Designing a minibinder against a JAB domain-containing protein from Bacillus swezeyi

Target sequence: MGFDKQSAERILAACSMIVYFLNSIEEPQTISSMQDATNFFLYLQLEDQRHCNVAFLNHKNMVITKKTMLIGDSSKILLSECEILSEALKIRANSVVYAFNHTSGDPTPTVEEIQFAKSLYKAGQVVGVELLDQIIIGN

Starting binder sequence: PSWFLIRTPPNDVEDRDGQRIFPFYLFPVDTDDPPHRFEYYIDTGAVEAEPGANPDYADEARREAERRLQ

All the complexes here are computer models, and every binding outcome is a prediction drawn from them rather than a measurement.

Round 1 makes the replacement I6K in the binder's first strand, and the predicted effect is strongly negative. I6 rests against the target's P109, Q134 and I136, whereas the lysine version cannot be placed on the target with confidence. A charged amine is probably a poor match for a spot bordered by proline and isoleucine. The starting design remains the running best.

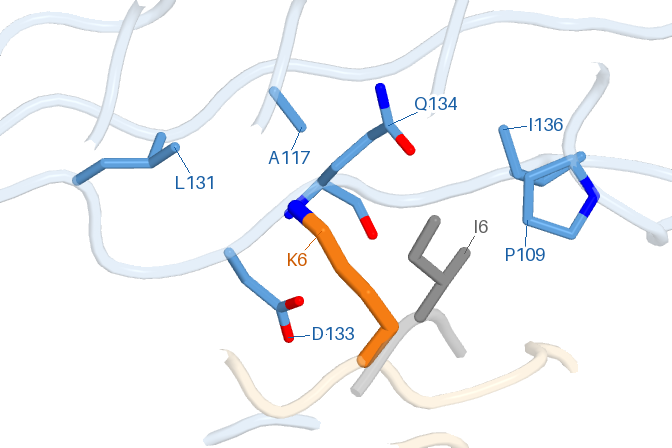
I6K near the target's P109, Q134 and I136, with the old side chain in gray, the new one in orange and target residues in blue. The close-ups each come from a single predicted structure, whose polar contacts are dashed; a bond that most other predictions lack is treated as absent in the text.

Round 2 tries V29I in a binder loop, with an essentially neutral predicted effect. Both side chains lie against the target's Y121 and K122. The extra methylene seems to fit without finding anything new to touch, and valine stays.

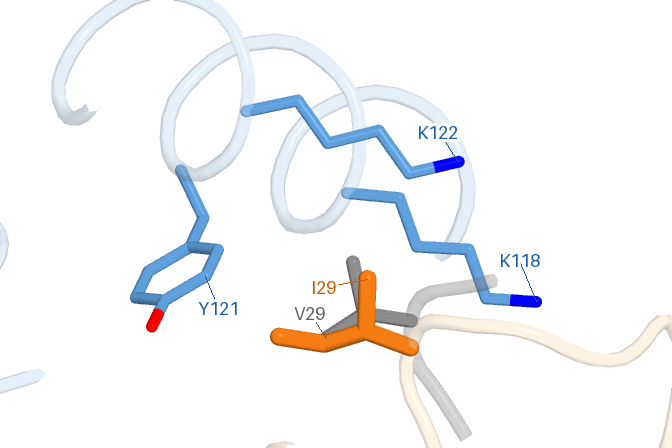
V29I beside the target's K118, Y121 and K122.

For P9V/P28L, in round 3, the predicted effect is sharply negative. The binder's P9 had contacted the target's T38 and I135, while P28, in the third strand, only grazed target K118. No reliable complex emerges after the change. Losing either proline could alter the local backbone, and the pair does not tell us which matters.

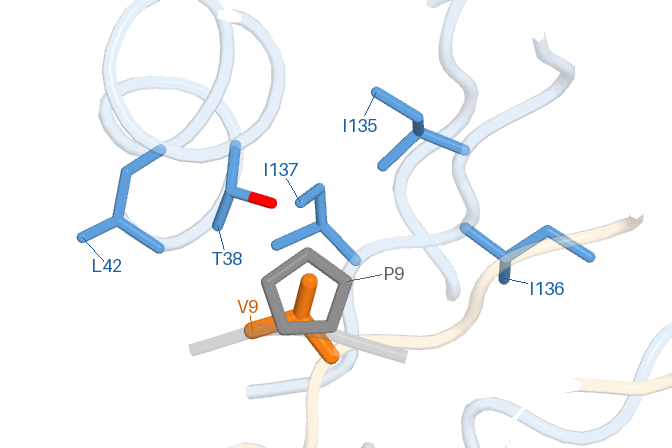
P9V with the target's T38, L42, I135, I136 and I137.

Round 4 brings E64Q to the binder's helix, and the predicted effect is negligible. Neither residue keeps a steady contact with the target. Elsewhere, binder S2 and P9 pick up target Y121 and I137, respectively, and binder R68 loses its salt bridge to target D133, with no net benefit. The replacement is left behind.

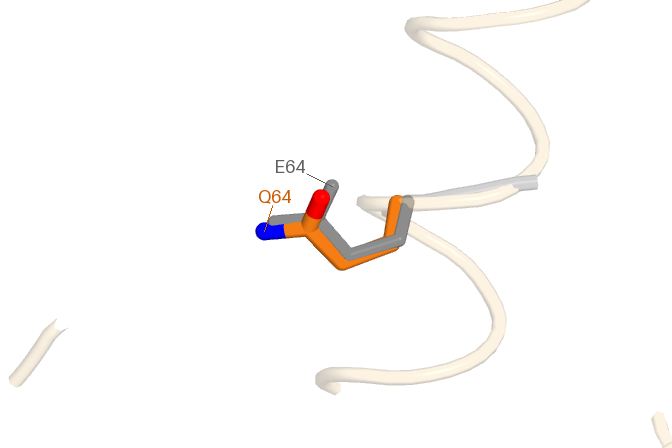
E64Q, with no target residue close enough to be drawn.

T8V follows in round 5 and has a negative predicted effect. This first-strand position touches the target's P107 with either side chain, so the contacts do not explain the loss. Valine keeps threonine's branched shape and swaps its hydroxyl for a methyl; evidently, more hydrophobicity is not enough to help here.

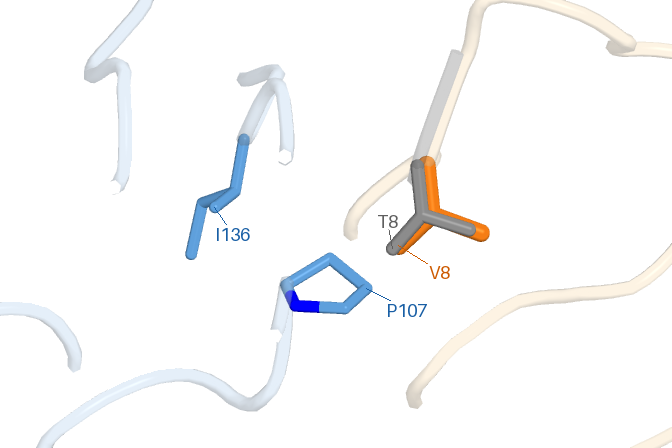
T8V next to the target's P107 and I136.

In round 6 the replacement is F4Y, and its predicted effect is negative. F4, in the binder's first strand, sits among the target's A117, Y121, L131 and Q134. Tyrosine keeps the others but loses A117. I suspect the added hydroxyl makes the ring too long or too polar for this largely hydrophobic niche.

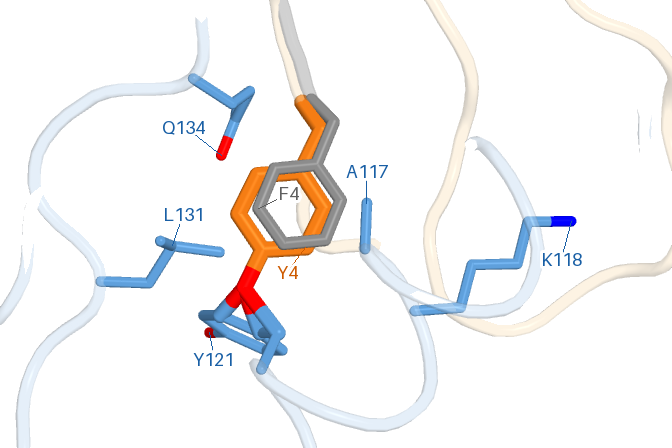
F4Y among the target's A117, K118, Y121, L131 and Q134.

Round 7 combines L5P/P9A, for a negative predicted effect. Binder L5 had a backbone hydrogen bond to target Q134, and proline, which has no amide hydrogen, makes only a glancing contact. Alanine at position 9 restores such a hydrogen, and the residue now pairs with the backbone of target I136 and G138, keeping T38 but giving up I135. Binder Y25 also lets go of target T108. The losses may outweigh the new pairing, though the two replacements cannot be judged separately.

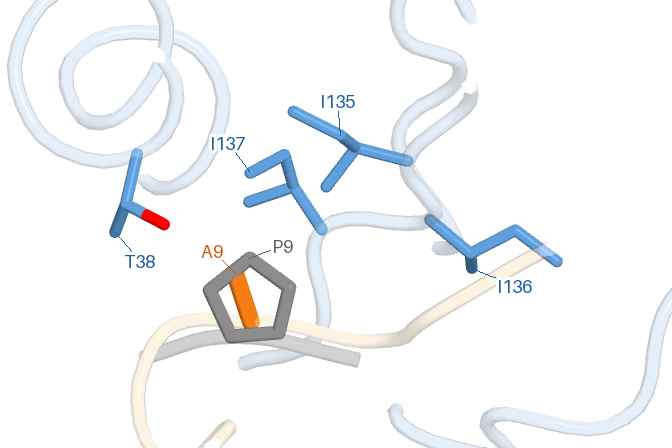
P9A alongside the target's T38, I135, I136 and I137.

Round 8 combines P9G/P23A, and the predicted effect is positive. Glycine trades proline's contacts with target T38 and I135 for backbone hydrogen bonds to I136 and G138. The binder's P10 now reaches target L42 and Q45, and its L69 reaches M34, while its D12 loses a hydrogen bond to T38. Position 23, in the third strand, has no steady target contact before or after. Longer strand pairing is a plausible explanation, but alanine formed those bonds too, and P23A could contribute through the binder's fold. Both replacements enter the running best.

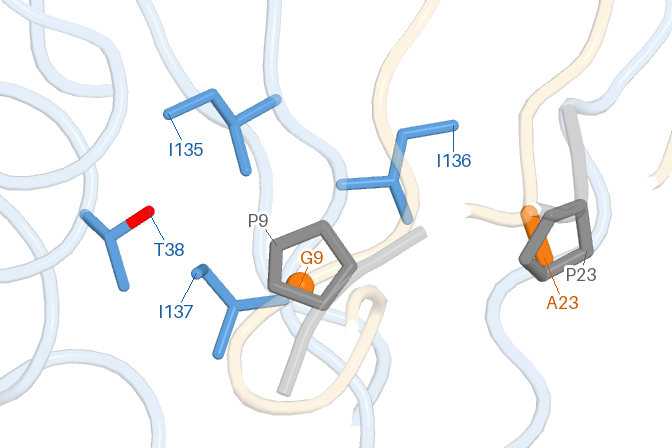
P9G alongside the target's T38, I135, I136 and I137.

With R68L in round 9, the predicted effect is about neutral. From the binder's helix, R68 touches target M34 and forms a salt bridge with D133. Leucine touches both residues but cannot make the bridge, and binder Y25 loses hold of target T108. In this background those losses appear to cost little, and arginine is retained.

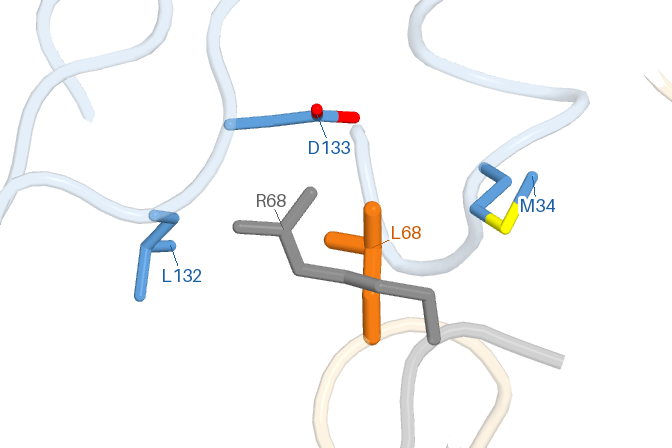
R68L near the target's M34, L132 and D133.

Round 10 introduces L5T/F27K, with a strongly negative predicted effect. In the running best, binder L5 only brushes target Q134, while F27, in the third strand, lies against I114 and K118 on a target helix. The variant yields no dependable binding arrangement. Replacing an aromatic ring with a positive charge beside an isoleucine and another lysine looks unfavorable, although L5T may share the responsibility.

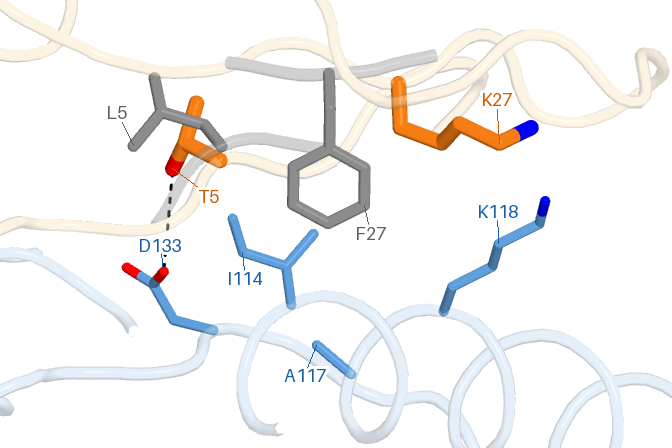
F27K/L5T with the target's I114, A117, K118 and D133.

Round 11 tests P28K alone, and the predicted effect is heavily negative. Proline and lysine both merely skim the target's K118, so direct contacts offer little explanation. The proline may hold the binder's backbone in a shape that presents neighboring F27 and V29 to the target. If so, P28L could have been enough to account for round 3.

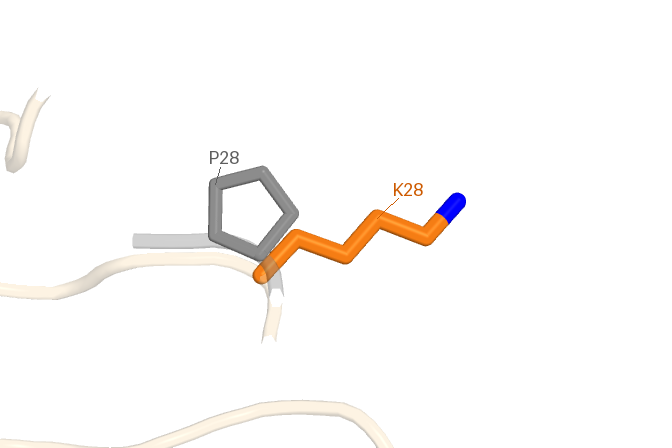
P28K, with no target residue near enough to be drawn.

The predicted effect of S2N/L5F, in round 12, is negative. Near the binder's N terminus, position 2 remains at the fringe of target Y121 and position 5 at the fringe of Q134, so the larger side chains gain no real grip. Binder P10 loses target L42, while binder D12 and R68 gain hydrogen bonds to target T38 and the L132 backbone, respectively. These mixed shifts point to neither replacement in particular.

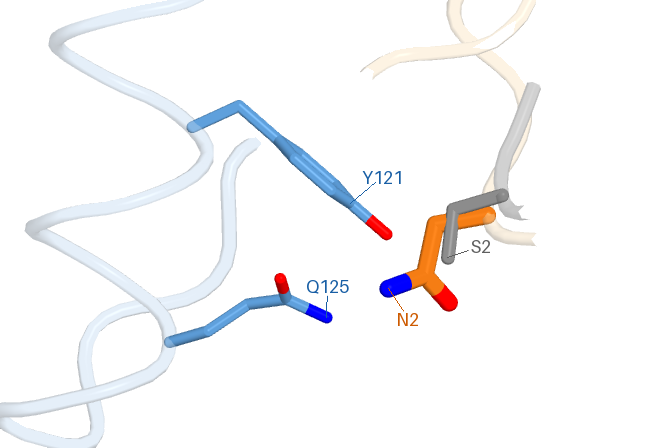
S2N beside the target's Y121 and Q125.

Round 13 makes T8A, and the predicted effect is positive. Alanine still touches target P107, and the visible change is farther along the binder, where P10 leaves target Q45 and settles against I137, G138 and N139. Taken with the valine result, this suggests that a small, unbranched side chain lets the end of the strand sit more snugly. T8A joins P9G/P23A in the running best.

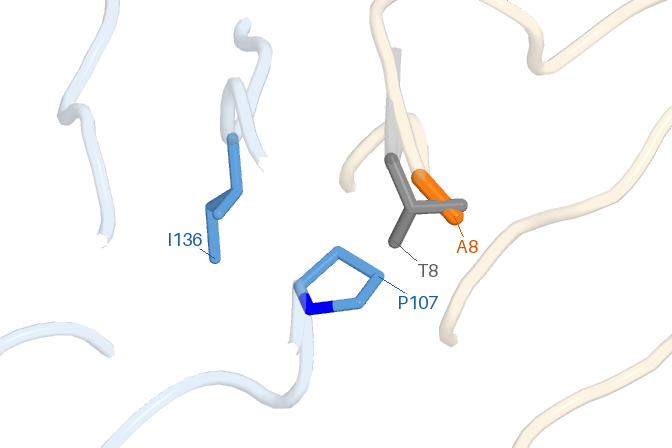
T8A next to the target's P107 and I136.

Round 14 applies R68L to this new background, where its predicted effect is negative. Leucine again touches target M34 and D133 without the salt bridge, but now binder P10 also loses target I137, G138 and N139. Since the same replacement was neutral earlier, arginine's value seems to depend on how the rest of the binder sits. R68 stays.

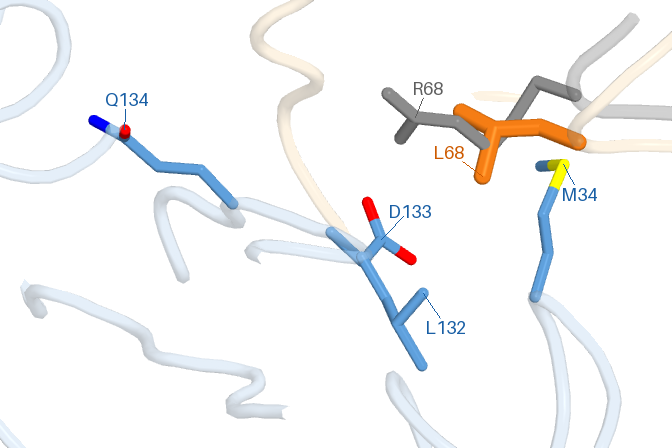
R68L near the target's M34, L132, D133 and Q134.

F4L, in round 15, has a positive predicted effect. Phenylalanine had touched the target's A117, Y121 and Q134. Leucine keeps A117 and Y121 and exchanges Q134 for K118, while binder S2 comes to rest on Y121. A smaller nonpolar side chain probably nestles better against this helix, which also fits the setback with the larger, more polar tyrosine. F4L is carried into the running best.

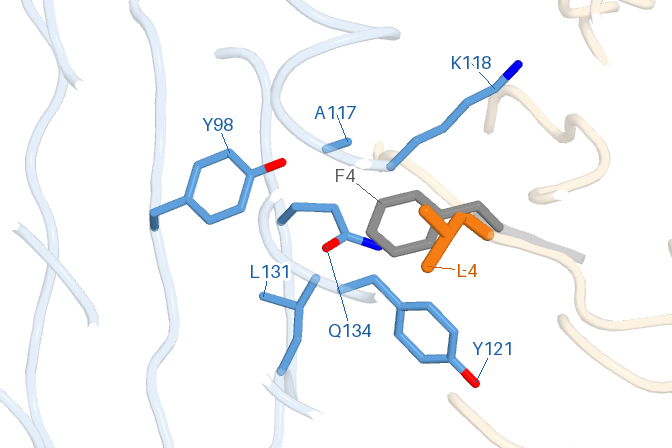
F4L among the target's Y98, A117, K118, Y121, L131 and Q134.

Round 16 pairs F22Q/F27T in the binder's third strand, and the predicted effect is strongly negative. F22 had rested on target M34, but glutamine finds no lasting partner. F27 had covered target I114, A117 and K118, of which threonine reaches only I114. The first strand shifts too: binder L4 moves from target K118 and Y121 to L131 and D133, and binder L5 loses its hydrogen bond to Q134. Removing both rings likely strips away hydrophobic support, in shares we cannot separate.

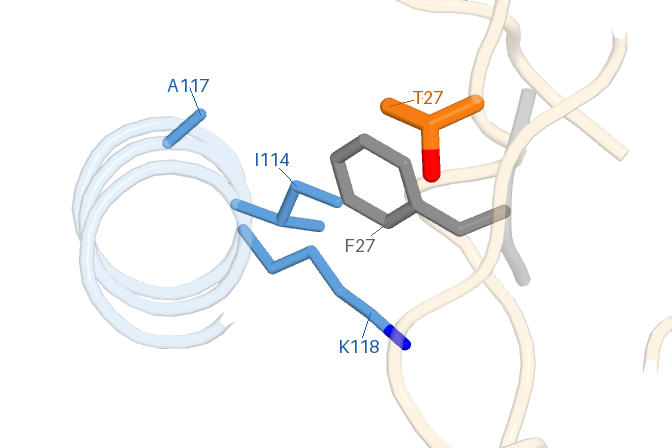
F27T facing the target's I114, A117 and K118.

For R7W in round 17, the predicted effect is markedly negative. The binder's R7, in the first strand, forms a salt bridge with target D133, hydrogen bonds to T38 and the M34 backbone, and lies against M34 and I135. Tryptophan preserves backbone pairing with target Q134 and I136, adds contact with A37 and even hydrogen bonds to D133, but loses the salt bridge and the bonds to M34 and T38. Binder L5 and P10 lose contacts as well. Bulk and a single ring donor apparently cannot stand in for the charged guanidinium group.

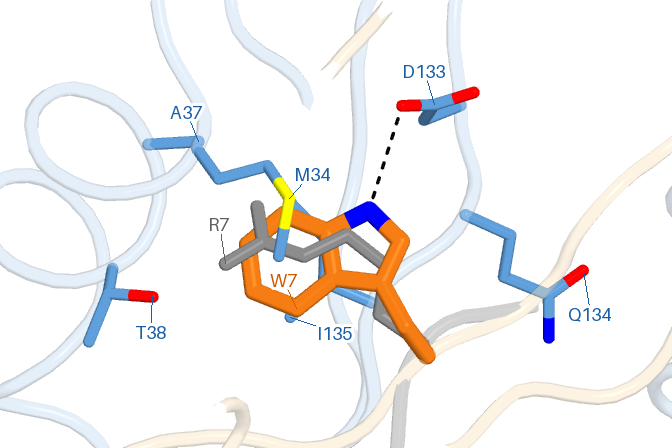
R7W surrounded by the target's M34, A37, T38, D133, Q134 and I135.

Round 18 tries R7V, and here too the predicted effect is strongly negative. Valine suits a strand, and it retains both the backbone pairing and the contacts with target M34 and I135. All of arginine's polar side-chain interactions disappear, however, and binder L5 and P10 again loosen. With a large and a small substitute both faring badly, the missing polar network is the likeliest common cause.

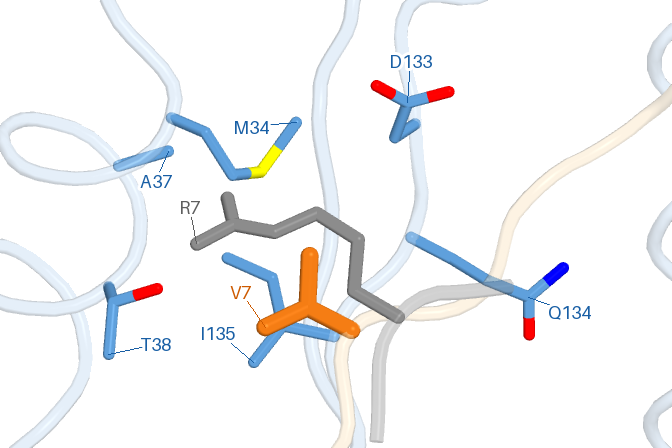
R7V surrounded by the target's M34, A37, T38, D133, Q134 and I135.

Round 19 places V13N in the binder's second strand, with a negative predicted effect. A faint contact with target M34 becomes a faint one with Q35. Binder P10 slips off target G138 and N139, although binder D32 gains a salt bridge to K118. The local contacts explain little; asparagine may simply support the strand less well than valine.

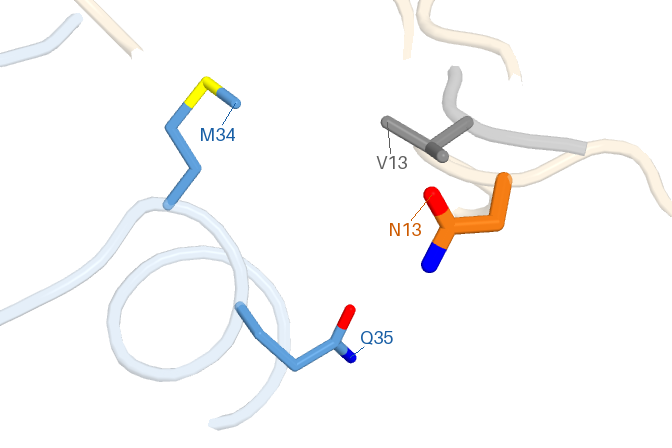
V13N near the target's M34 and Q35.

The best design overall is that of round 15, carrying F4L/T8A/P9G/P23A. Its modeled interface is confident, and it is predicted to bind far better than the starting design.

Final binder sequence: PSWLLIRAGPNDVEDRDGQRIFAFYLFPVDTDDPPHRFEYYIDTGAVEAEPGANPDYADEARREAERRLQ

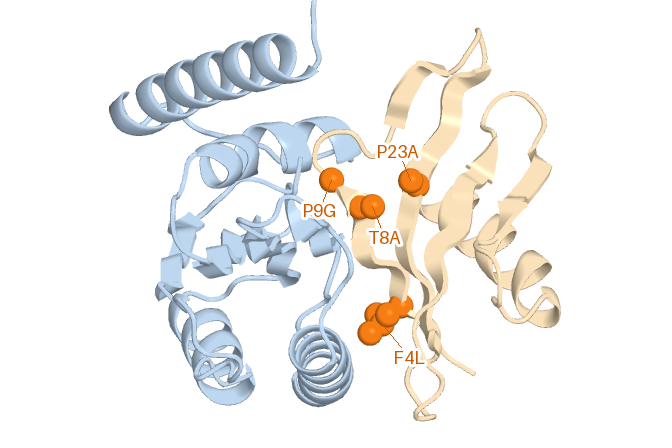
The whole final complex, with the target in pale blue, the binder in pale orange and side chains that differ from the start as orange spheres.

For this target, the predictions favor a binder strand that pairs with the backbone at the target's Q134, I136 and G138. Along that strand they favor a compact hydrophobe, leucine, at binder position 4 against the target helix, and isoleucine at 6 against target P109 and I136. Arginine at 7 ties together target M34, T38 and D133. Small residues suit the strand's end, with alanine at 8 and glycine at 9 (tested only together with A23), and binder P10 then lies against target L42 and I137 through N139.

Around the strand, the favored design keeps binder F22 on target M34 and F27 on target I114, A117 and K118, although both were replaced only in pairs. Valine or isoleucine serves at binder position 29, R68 is worth keeping near target D133, and P28 and V13 matter despite little direct contact. The predictions argue against lysine at binder positions 6 or 28, tyrosine at 4, a branched side chain at 8, asparagine at 13, and trading arginine at 7 for a hydrophobe, large or small.